# Antibody Fv mutants against the sulfur carrier protein ThiS

Target, sulfur carrier protein ThiS: MESQPEHTVWVNGTATSSGPGMSVAELVREMSDRQTGIAVAVNQSVLTRDEWAATILTAGDRVEIVGAVQGG

Starting Fv (heavy chain, HC; light chain, LC; each numbered sequentially): VH: QVQLVQSGAEVKKPGSSVKVSCKSSGGTLAKYVVSWVRQAPGQGLDWMGGILDLFEIEAYAQKFQGRVTISADIFSNTAYMELNSLTSEDTAVYFCARYSPLPGQQENIVWGQGTTVTVSS VL: QSALTQPPAVSGTPGQRVTISCSGSDSKFESLYVNWYQQFPGTAPKLLIYSHDKRPSVVPDRFSGSKSGTSASLAISGLQSEDEAEYYCAAWDKNTFTDVFGGGTQLTVL

Predicted starting complex, target first:
């Protein structure tokens, strides 16, 4: 009864589980084969790369990864 | 209010290059796409390419690949388009535009006034 | 890269509704984001519609857009003489950061 449920965030419109305290940087590493050639926004705010590690996802966040090309 | 002010008209000879500037005032170019679009006399709009410089992203239309270089200087808040190996078919008005890479936020697009480039011998 | 096809010209009379079509060449069009622009001679384009059917607040509500399958449409209701202009569709690919314009449609108001 005490385990916190994983947060649901929306990545390019698809429901995605995130652990407590997951950063945008961690999400990008899980969702993309590449760290270059992409841009990321959270709740319609475009983030610089320096902001990825500092930005912690919360339930209901809407993440857009723009420029994501299939990794291979 | 954001404005894009482009450099003045240019007259060029075939085989030369042109570099057009696009300076933003009242708002930053950082985090935005800056695209370049040209329009030959009596013709339609022709997208050349764009840059999202803060993220090291450039894209070019296949028609211009290899002849066009788009760049930006965030410190001067200015974008540039350089087109090489000019022919008379490059005579056109060249526009810059700044807009969000996010499709749902493109309502605030801003266009420059256009720069006429004439290529003649 | 999708080519976008527009009729070269349309016409209407004041008060009428006109539509301007924009057709993509294949199913890739379905993943693209359609914008519409109005352009008067000697001026930069002006955004009328973005993301297929969204209208900037400064644009009158008689302008509307739609997209279905490999086609998009701009509708202008209550046609006015000042609507006489060139109209362009454009398609934005957020995954490649590329854009493409249709050939343009000259609207004449008779």
């Amino acid at each position: 009864m005490e385990s916190q449920p994983e947060h649901t965030v929306w990545v390019n419109g698809t429901a995605t589980s995130s652990g407590p305290g997951m950063s945008v940087a961690e999400l990008v590493r899980e969702m993309s084969d590449r760290q270059t050639g992409i841009a990321v926004a959270v709740n319609q705010s475009v983030l610089t790369r320096d902001e990825w590690a500092a930005t912690i996802l919360t339930a209901g966040d809407r993440v857009e990864i723009v420029g994501a090309v299939q990794g291979g | 209010q954001v404005q894009l002010v482009q450099s003045g008209a240019e007259v060029k000879k075939p085989g030369s290059s042109v570099k057009v500037s696009c300076k933003s005032s009242g708002g930053t170019l950082a985090k935005y796409v800056v695209s370049w679009v040209r329009q030959a006399p009596g013709q339609g709009l022709d997208w050349m390419g764009g840059i999202l410089d803060l993220f090291e992203i450039e894209a070019y239309a296949q028609k211009f690949q290899g002849r066009v270089t788009i760049s930006a200087d965030i410190f001067s808040n200015t974008a540039y388009m350089e087109l090489n190996s000019l022919t008379s078919e490059d005579t056109a008005v060249y526009f810059c535009a700044r807009y969000s890479p996010l499709p749902g936020q493109q309502e605030n697009i801003v266009w420059g006034q256009g720069t006429t480039v004439t290529v003649s011998s | 890269q999708s080519a976008l096809t527009q009729p070269p010209a349309v016409s209407g009379t004041p008060g009428q509704r006109v539509t301007i079509s924009c057709s993509g060449s294949d199913s890739k069009f379905e993943s693209l984001y359609v914008n519409w622009y109005q352009q008067f001679p000697g001026t930069a384009p002006k955004l009328l519609i973005y993301s297929h059917d969204k209208r900037p607040s400064v644009v009158p509500d008689r302008f509307s857009g739609s997209k279905s399958g490999t086609s998009a449409s701009l509708a202008i209701s209550g046609l006015q003489s000042e609507d006489e202009a060139e109209y362009y569709c454009a398609a934005w690919d957020k995954n490649t950061f590329t854009d493409v314009f249709g050939g343009g449609t000259q609207l004449t108001v008779l």

All structures and binding effects described here were predicted by computation, and none was measured.

## Mutant 1

HC p.Ile57Gly (CDR-H2) with HC p.Leu102Tyr (CDR-H3) was predicted to bind worse than the starting design. Neither antibody could be placed reliably on ThiS, so contacts offered no explanation.

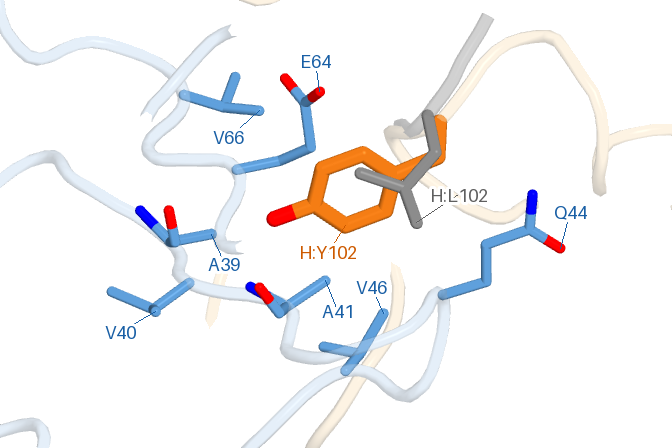
HC p.Leu102Tyr near target Ala41, Gln44 and Val46, with the old side chain gray, the new one orange and target residues blue. Here and below, any dashes link polar atoms that lie close in one sampled model; the text follows the consensus of the predictions, so the two can differ.

## Mutant 2

HC p.Leu52Tyr (CDR-H2) was predicted to diminish binding. A larger aromatic side chain replaced an aliphatic one, and the binding mode remained uncertain.

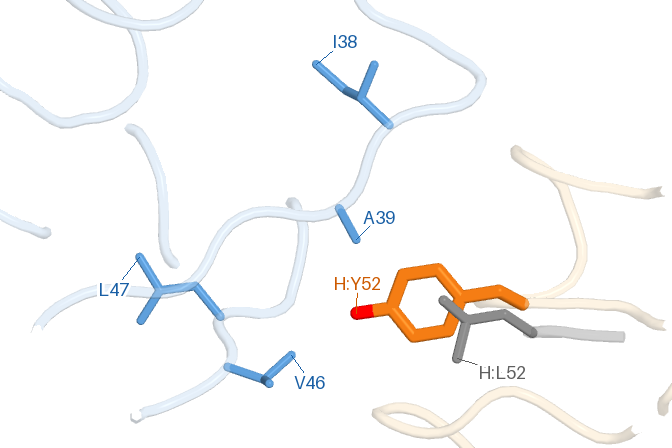
HC p.Leu52Tyr near target Ile38, Ala39 and Val46.

## Mutant 3

Together, HC p.Phe55Ile, p.Ile57Tyr and p.Leu102Ser and LC p.Phe97Tyr were predicted to diminish binding. These edits spanned CDR-H2, CDR-H3 and CDR-L3 and gave no dependable complex to interpret.

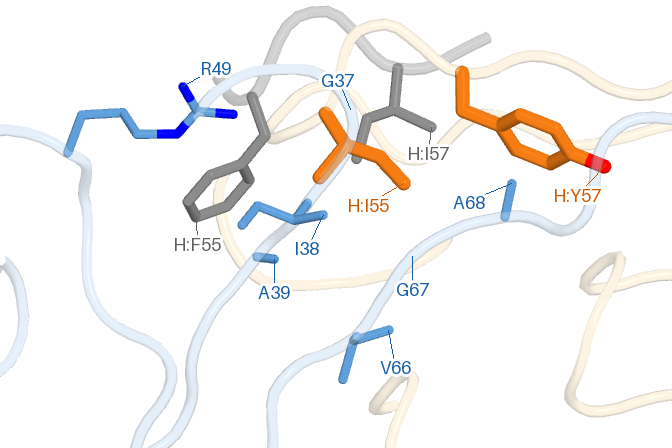
HC p.Phe55Ile and p.Ile57Tyr near target Gly37, Ile38 and Ala39.

## Mutant 4

Pairing HC p.Phe55Ser with LC p.Phe97Tyr gave a mutant predicted to bind worse. Both sites became more polar, but the cause could not be traced without a reliable pose.

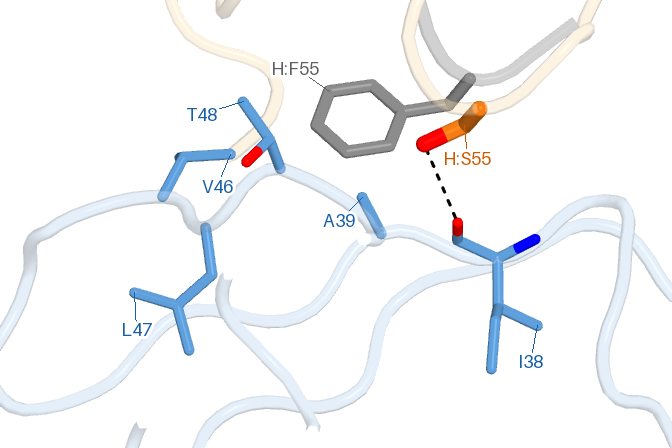
HC p.Phe55Ser near target Val46, Leu47 and Thr48.

## Mutant 5

HC p.Lys31His (CDR-H1) and p.Leu54Thr (CDR-H2) were jointly predicted to diminish binding. Docking stayed unresolved, and the starting sequence remained the best design so far.

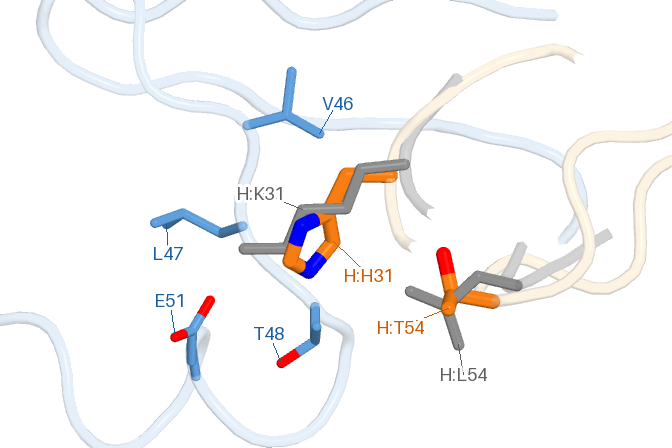
HC p.Lys31His and p.Leu54Thr near target Val46, Thr48 and Glu51.

## Mutant 6

LC p.Asn95Met (CDR-L3) was predicted to boost binding, making this the best design so far. A credible pose emerged, with methionine resting against target Ala68 and Val69 and forming a main-chain hydrogen bond with Val69. Its nonpolar side chain plausibly suited these loop residues better than asparagine's amide.

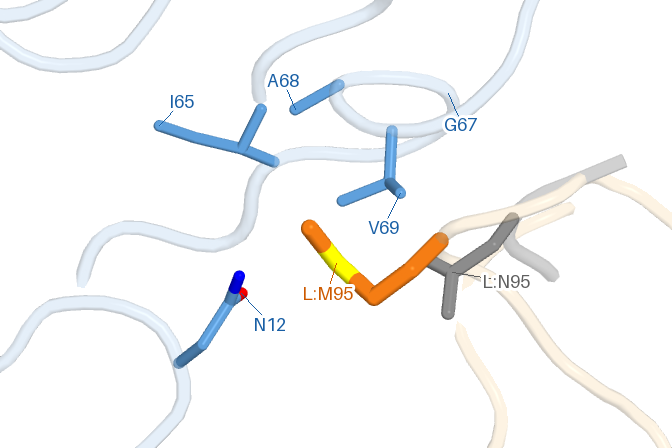
LC p.Asn95Met near target Ala68 and Val69.

## Mutant 7

With HC p.Leu102Ile, the antibody was predicted to bind worse than mutant 6. Leucine had touched target Ala41, Gln44, Val46 and Glu64, whereas isoleucine kept only Ala41 and Glu64. LC Met95 also lost its hydrogen bond with target Val69. Branching nearer the backbone probably fitted less well, despite similar hydrophobicity.

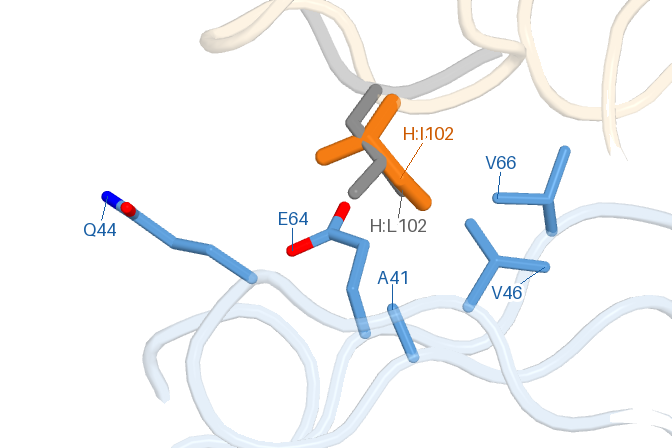
HC p.Leu102Ile near target Ala41, Gln44, Val46 and Glu64.

## Mutant 8

HC p.Phe55Trp plus p.Gly104Leu was predicted to bind better, and both edits were carried forward. Tryptophan preserved phenylalanine's packing against target Ala39, Val46, Leu47 and Thr48 and its main-chain bond with Gly37. It also reached Ile38 and hydrogen-bonded to the Leu47 backbone, as an indole NH can. In CDR-H3, leucine met target Gln44, where glycine had made no lasting contact.

The added packing may have outweighed the loss of the HC residue 55 backbone bond to target Arg49 and of HC Lys31's contacts with target Val46. Neither edit was tested alone.

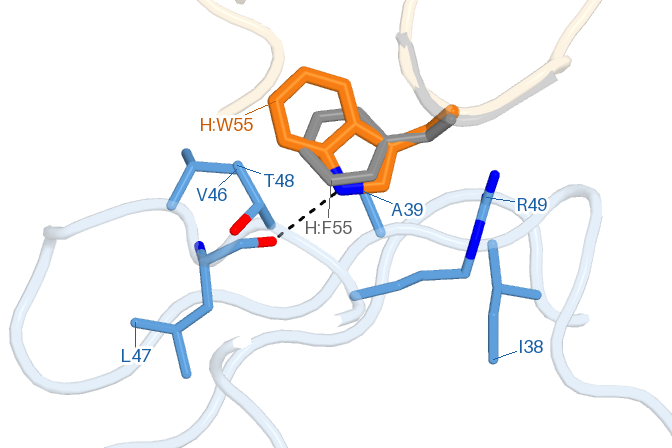
HC p.Phe55Trp near target Ile38, Val46 and Leu47.

## Mutant 9

Combining HC p.Leu54Val and p.Pro103Glu with LC p.Lys94Arg and p.Thr96Ser was predicted to diminish binding sharply relative to mutant 8. HC residues 54 and 103 lost glancing contacts with target Arg49 and Glu64, respectively. Arginine retained lysine's interactions, including the salt bridge to target Glu64, and added a bond to the Ile65 backbone. Serine gave up threonine's packing against target Val69, only grazing Ala68 and Gln70. Lost packing or a new acid near target Glu64 could have contributed.

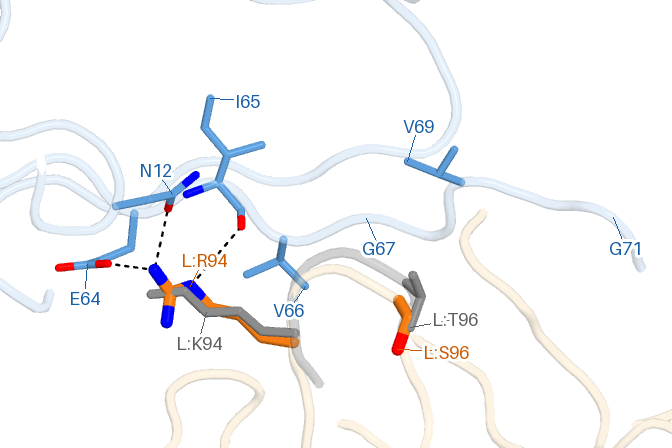
LC p.Lys94Arg and p.Thr96Ser near target Asn12, Glu64 and Val69.

## Mutant 10

HC p.Val33Phe (CDR-H1) was predicted to bind much worse. Valine had no persistent target contact, yet the mutant lacked a reliable pose. The bulky ring may have disturbed neighboring antibody loops.

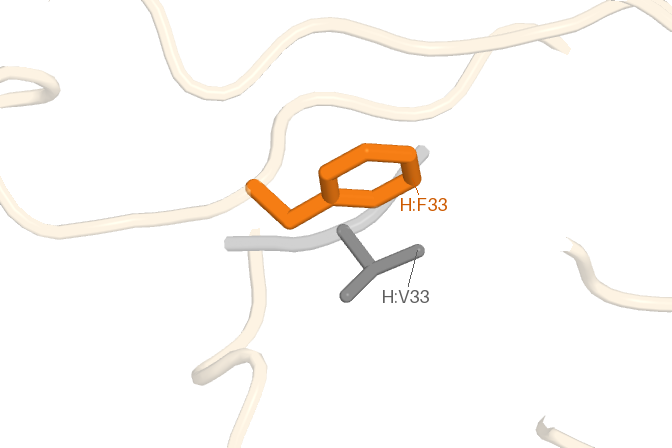
HC p.Val33Phe, with no target residue close enough to draw.

## Mutant 11

HC p.Ile57Phe, p.Leu102Gln and p.Gln105Tyr, together with LC p.Met95Leu, were predicted to diminish binding greatly, and no convincing pose remained. All the replaced residues had engaged ThiS. HC Ile57 had lain against target Gly37, Ile38, Ala39 and Val66, and HC Gln105 had hydrogen-bonded to target Gln44. Individual effects could not be separated.

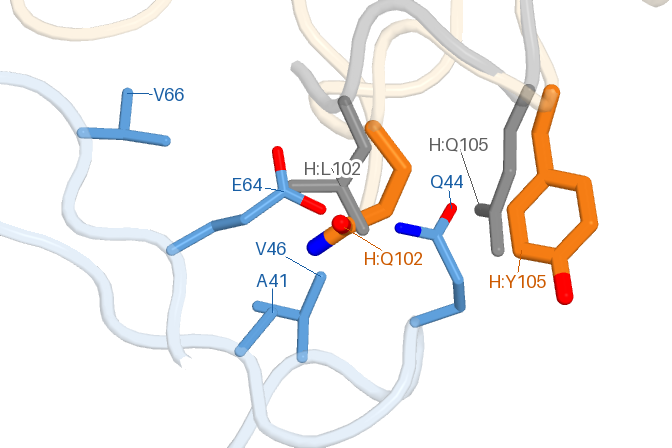
HC p.Leu102Gln and p.Gln105Tyr, overlaid on the earlier pose, near target Gln44 and Val46.

## Mutant 12

HC p.Glu56Ser (CDR-H2) was predicted to diminish binding. Glutamate had formed a salt bridge with target Arg49, while the short, neutral serine merely brushed Gly37. Losing the charge pair was the likely cause.

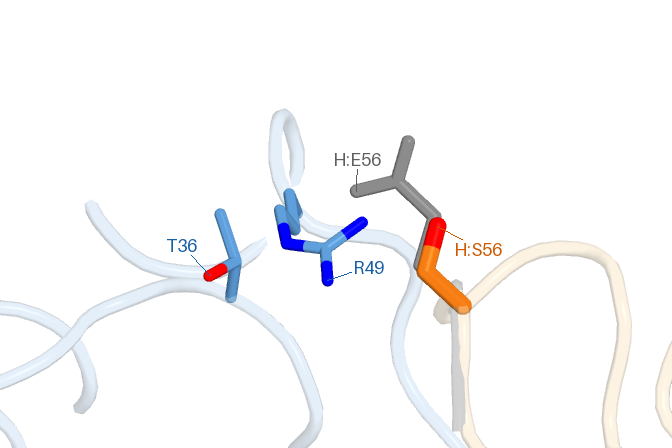
HC p.Glu56Ser near target Thr36 and Arg49.

## Mutant 13

A mutant bearing HC p.Ile57Pro, p.Pro101Glu, p.Pro103Tyr and p.Leu104Asp was predicted to bind far worse and could not be docked reliably. Acids replaced HC Pro101 and Leu104, which had packed against target Val66 and Gln44, respectively. Adding and removing prolines may also have reshaped CDR-H2 and CDR-H3.

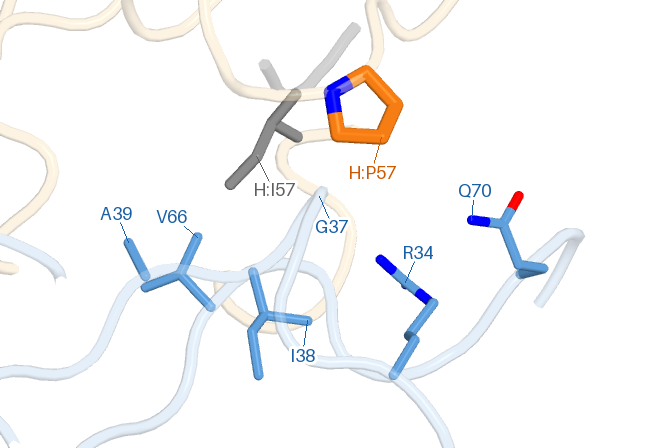
HC p.Ile57Pro, overlaid on the earlier pose, near target Gly37, Ile38 and Val66.

## Mutant 14

HC p.Glu58Thr and p.Tyr99Gly with LC p.Lys94His and p.Thr96Leu were predicted to boost binding over mutant 8, and all entered the best design so far. Neither HC position touched ThiS consistently before or after. Histidine exchanged lysine's salt bridge with target Glu64 for a hydrogen bond and packing, while keeping the Asn12, Val66 and Gly67 contacts. Leucine, more hydrophobic than threonine, likewise sat against target Val69.

Elsewhere, LC Met95 gained contact with target Asn12, HC Trp55 lost its bond with target Gly37, and HC Gln105 lost its bond to the target Gln44 side chain. Closer CDR-L3 packing may have helped, but no single edit could be credited.

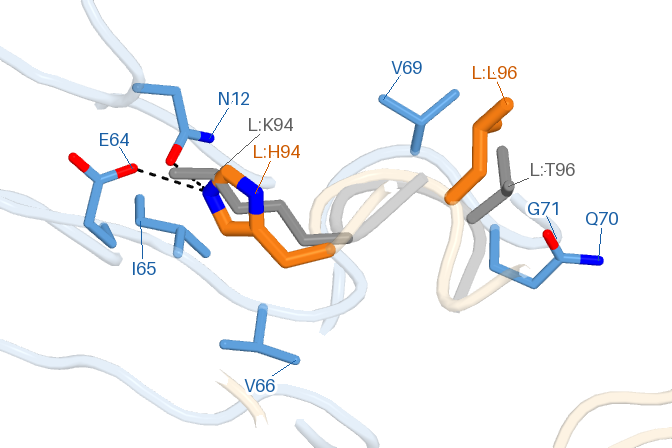
LC p.Lys94His and p.Thr96Leu near target Asn12, Glu64 and Val69.

## Mutant 15

Relative to mutant 14, HC p.Leu102Lys was predicted to bind much worse. Leucine had nestled against target Ala41, Gln44 and Val46, whereas lysine yielded no trustworthy pose. This largely nonpolar patch probably tolerated charge poorly, even with target Glu64 nearby.

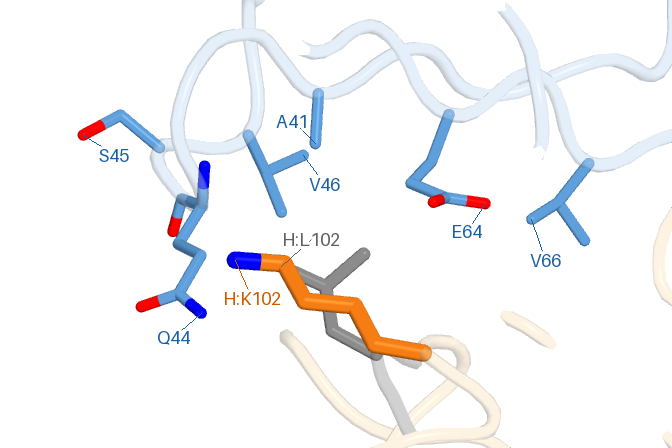
HC p.Leu102Lys near target Ala41, Gln44 and Val46.

## Mutant 16

HC p.Leu54Gln with p.Ile57Tyr was predicted to diminish binding severely, leaving the pose undefined. Leucine had only skimmed target Arg49, while isoleucine had packed against Gly37, Ile38 and Val66. Tyrosine may have fitted that site poorly, although its effect was not isolated.

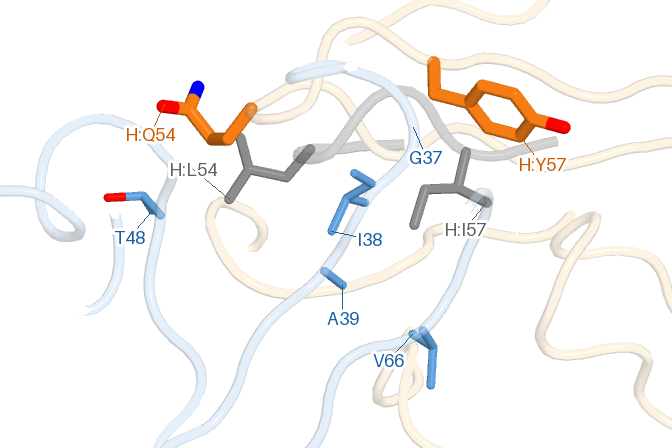
HC p.Ile57Tyr and p.Leu54Gln near target Gly37, Ile38 and Thr48.

## Mutant 17

Introducing HC p.Leu52Val and LC p.Phe97Tyr gave an antibody predicted to bind far worse, without a dependable pose. Leucine had lightly touched target Ala39, and phenylalanine had leaned on Val66. A hydroxyl beside that valine may have been unfavorable, but the shorter HC side chain could also have mattered.

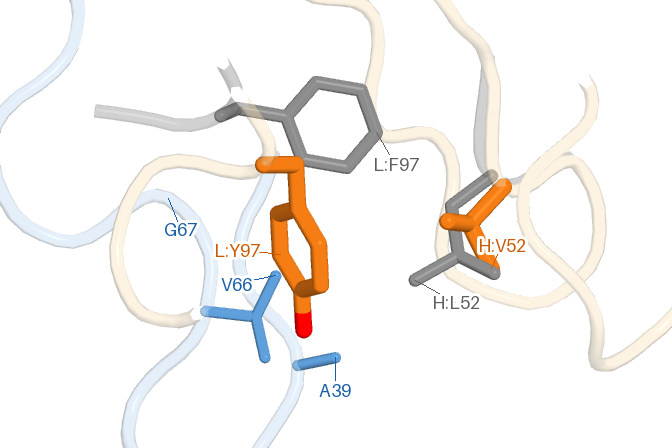
LC p.Phe97Tyr and HC p.Leu52Val, overlaid on the earlier pose, near target Ala39 and Val66.

## Mutant 18

HC p.Ile57Val was predicted to diminish binding greatly. Valine is just a methylene smaller, yet the mutant could no longer be placed with confidence. This suggested that packing against target Gly37, Ile38 and Val66 depended on isoleucine's particular size and shape.

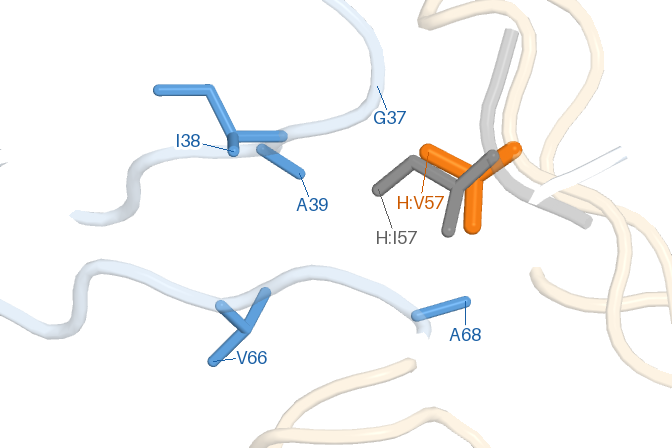
HC p.Ile57Val near target Gly37, Ile38 and Val66.

## Final design and target preferences

Mutant 14 was the best overall and was predicted to bind far better than the start, with moderate confidence in its interface. It carried HC p.Phe55Trp, p.Glu58Thr, p.Tyr99Gly and p.Gly104Leu, and LC p.Lys94His, p.Asn95Met and p.Thr96Leu.

Final sequence: VH: QVQLVQSGAEVKKPGSSVKVSCKSSGGTLAKYVVSWVRQAPGQGLDWMGGILDLWEITAYAQKFQGRVTISADIFSNTAYMELNSLTSEDTAVYFCARGSPLPLQQENIVWGQGTTVTVSS VL: QSALTQPPAVSGTPGQRVTISCSGSDSKFESLYVNWYQQFPGTAPKLLIYSHDKRPSVVPDRFSGSKSGTSASLAISGLQSEDEAEYYCAAWDHMLFTDVFGGGTQLTVL

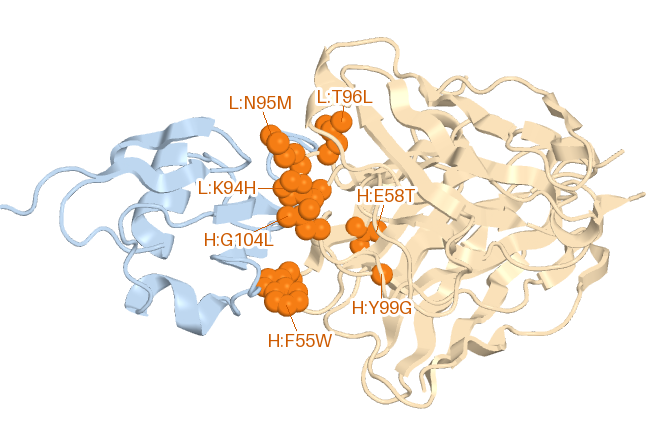
The final complex, with ThiS pale blue, the Fv pale orange and side chains differing from the start as orange spheres.

The predictions favored closely fitted nonpolar side chains on the ThiS strands and adjoining loops. In CDR-H2, these were the large aromatic HC Trp55, against target Ile38, Ala39 and Val46 to Thr48, and HC Ile57, which shared target Val66 with HC Pro101 and LC Phe97. In CDR-H3, HC Leu102 covered target Ala41, Gln44 and Val46, with HC Leu104 also on Gln44. In CDR-L3, LC Met95 and Leu96 met target Val69.

The favored polar partners were acidic HC Glu56 for target Arg49, HC Gln105 for the target Gln44 backbone, and LC His94 for target Asn12 and Glu64. Main-chain bonds also joined CDR-L3 to target Gly67 through Val69.

The predictions argued most clearly against shortening HC Ile57, placing charge or different branching at HC Leu102, replacing HC Glu56 with a small neutral residue, and adding aromatic bulk at HC Val33 or Leu52. Tyrosine at LC residue 97 was also disfavored, though it appeared only alongside other edits.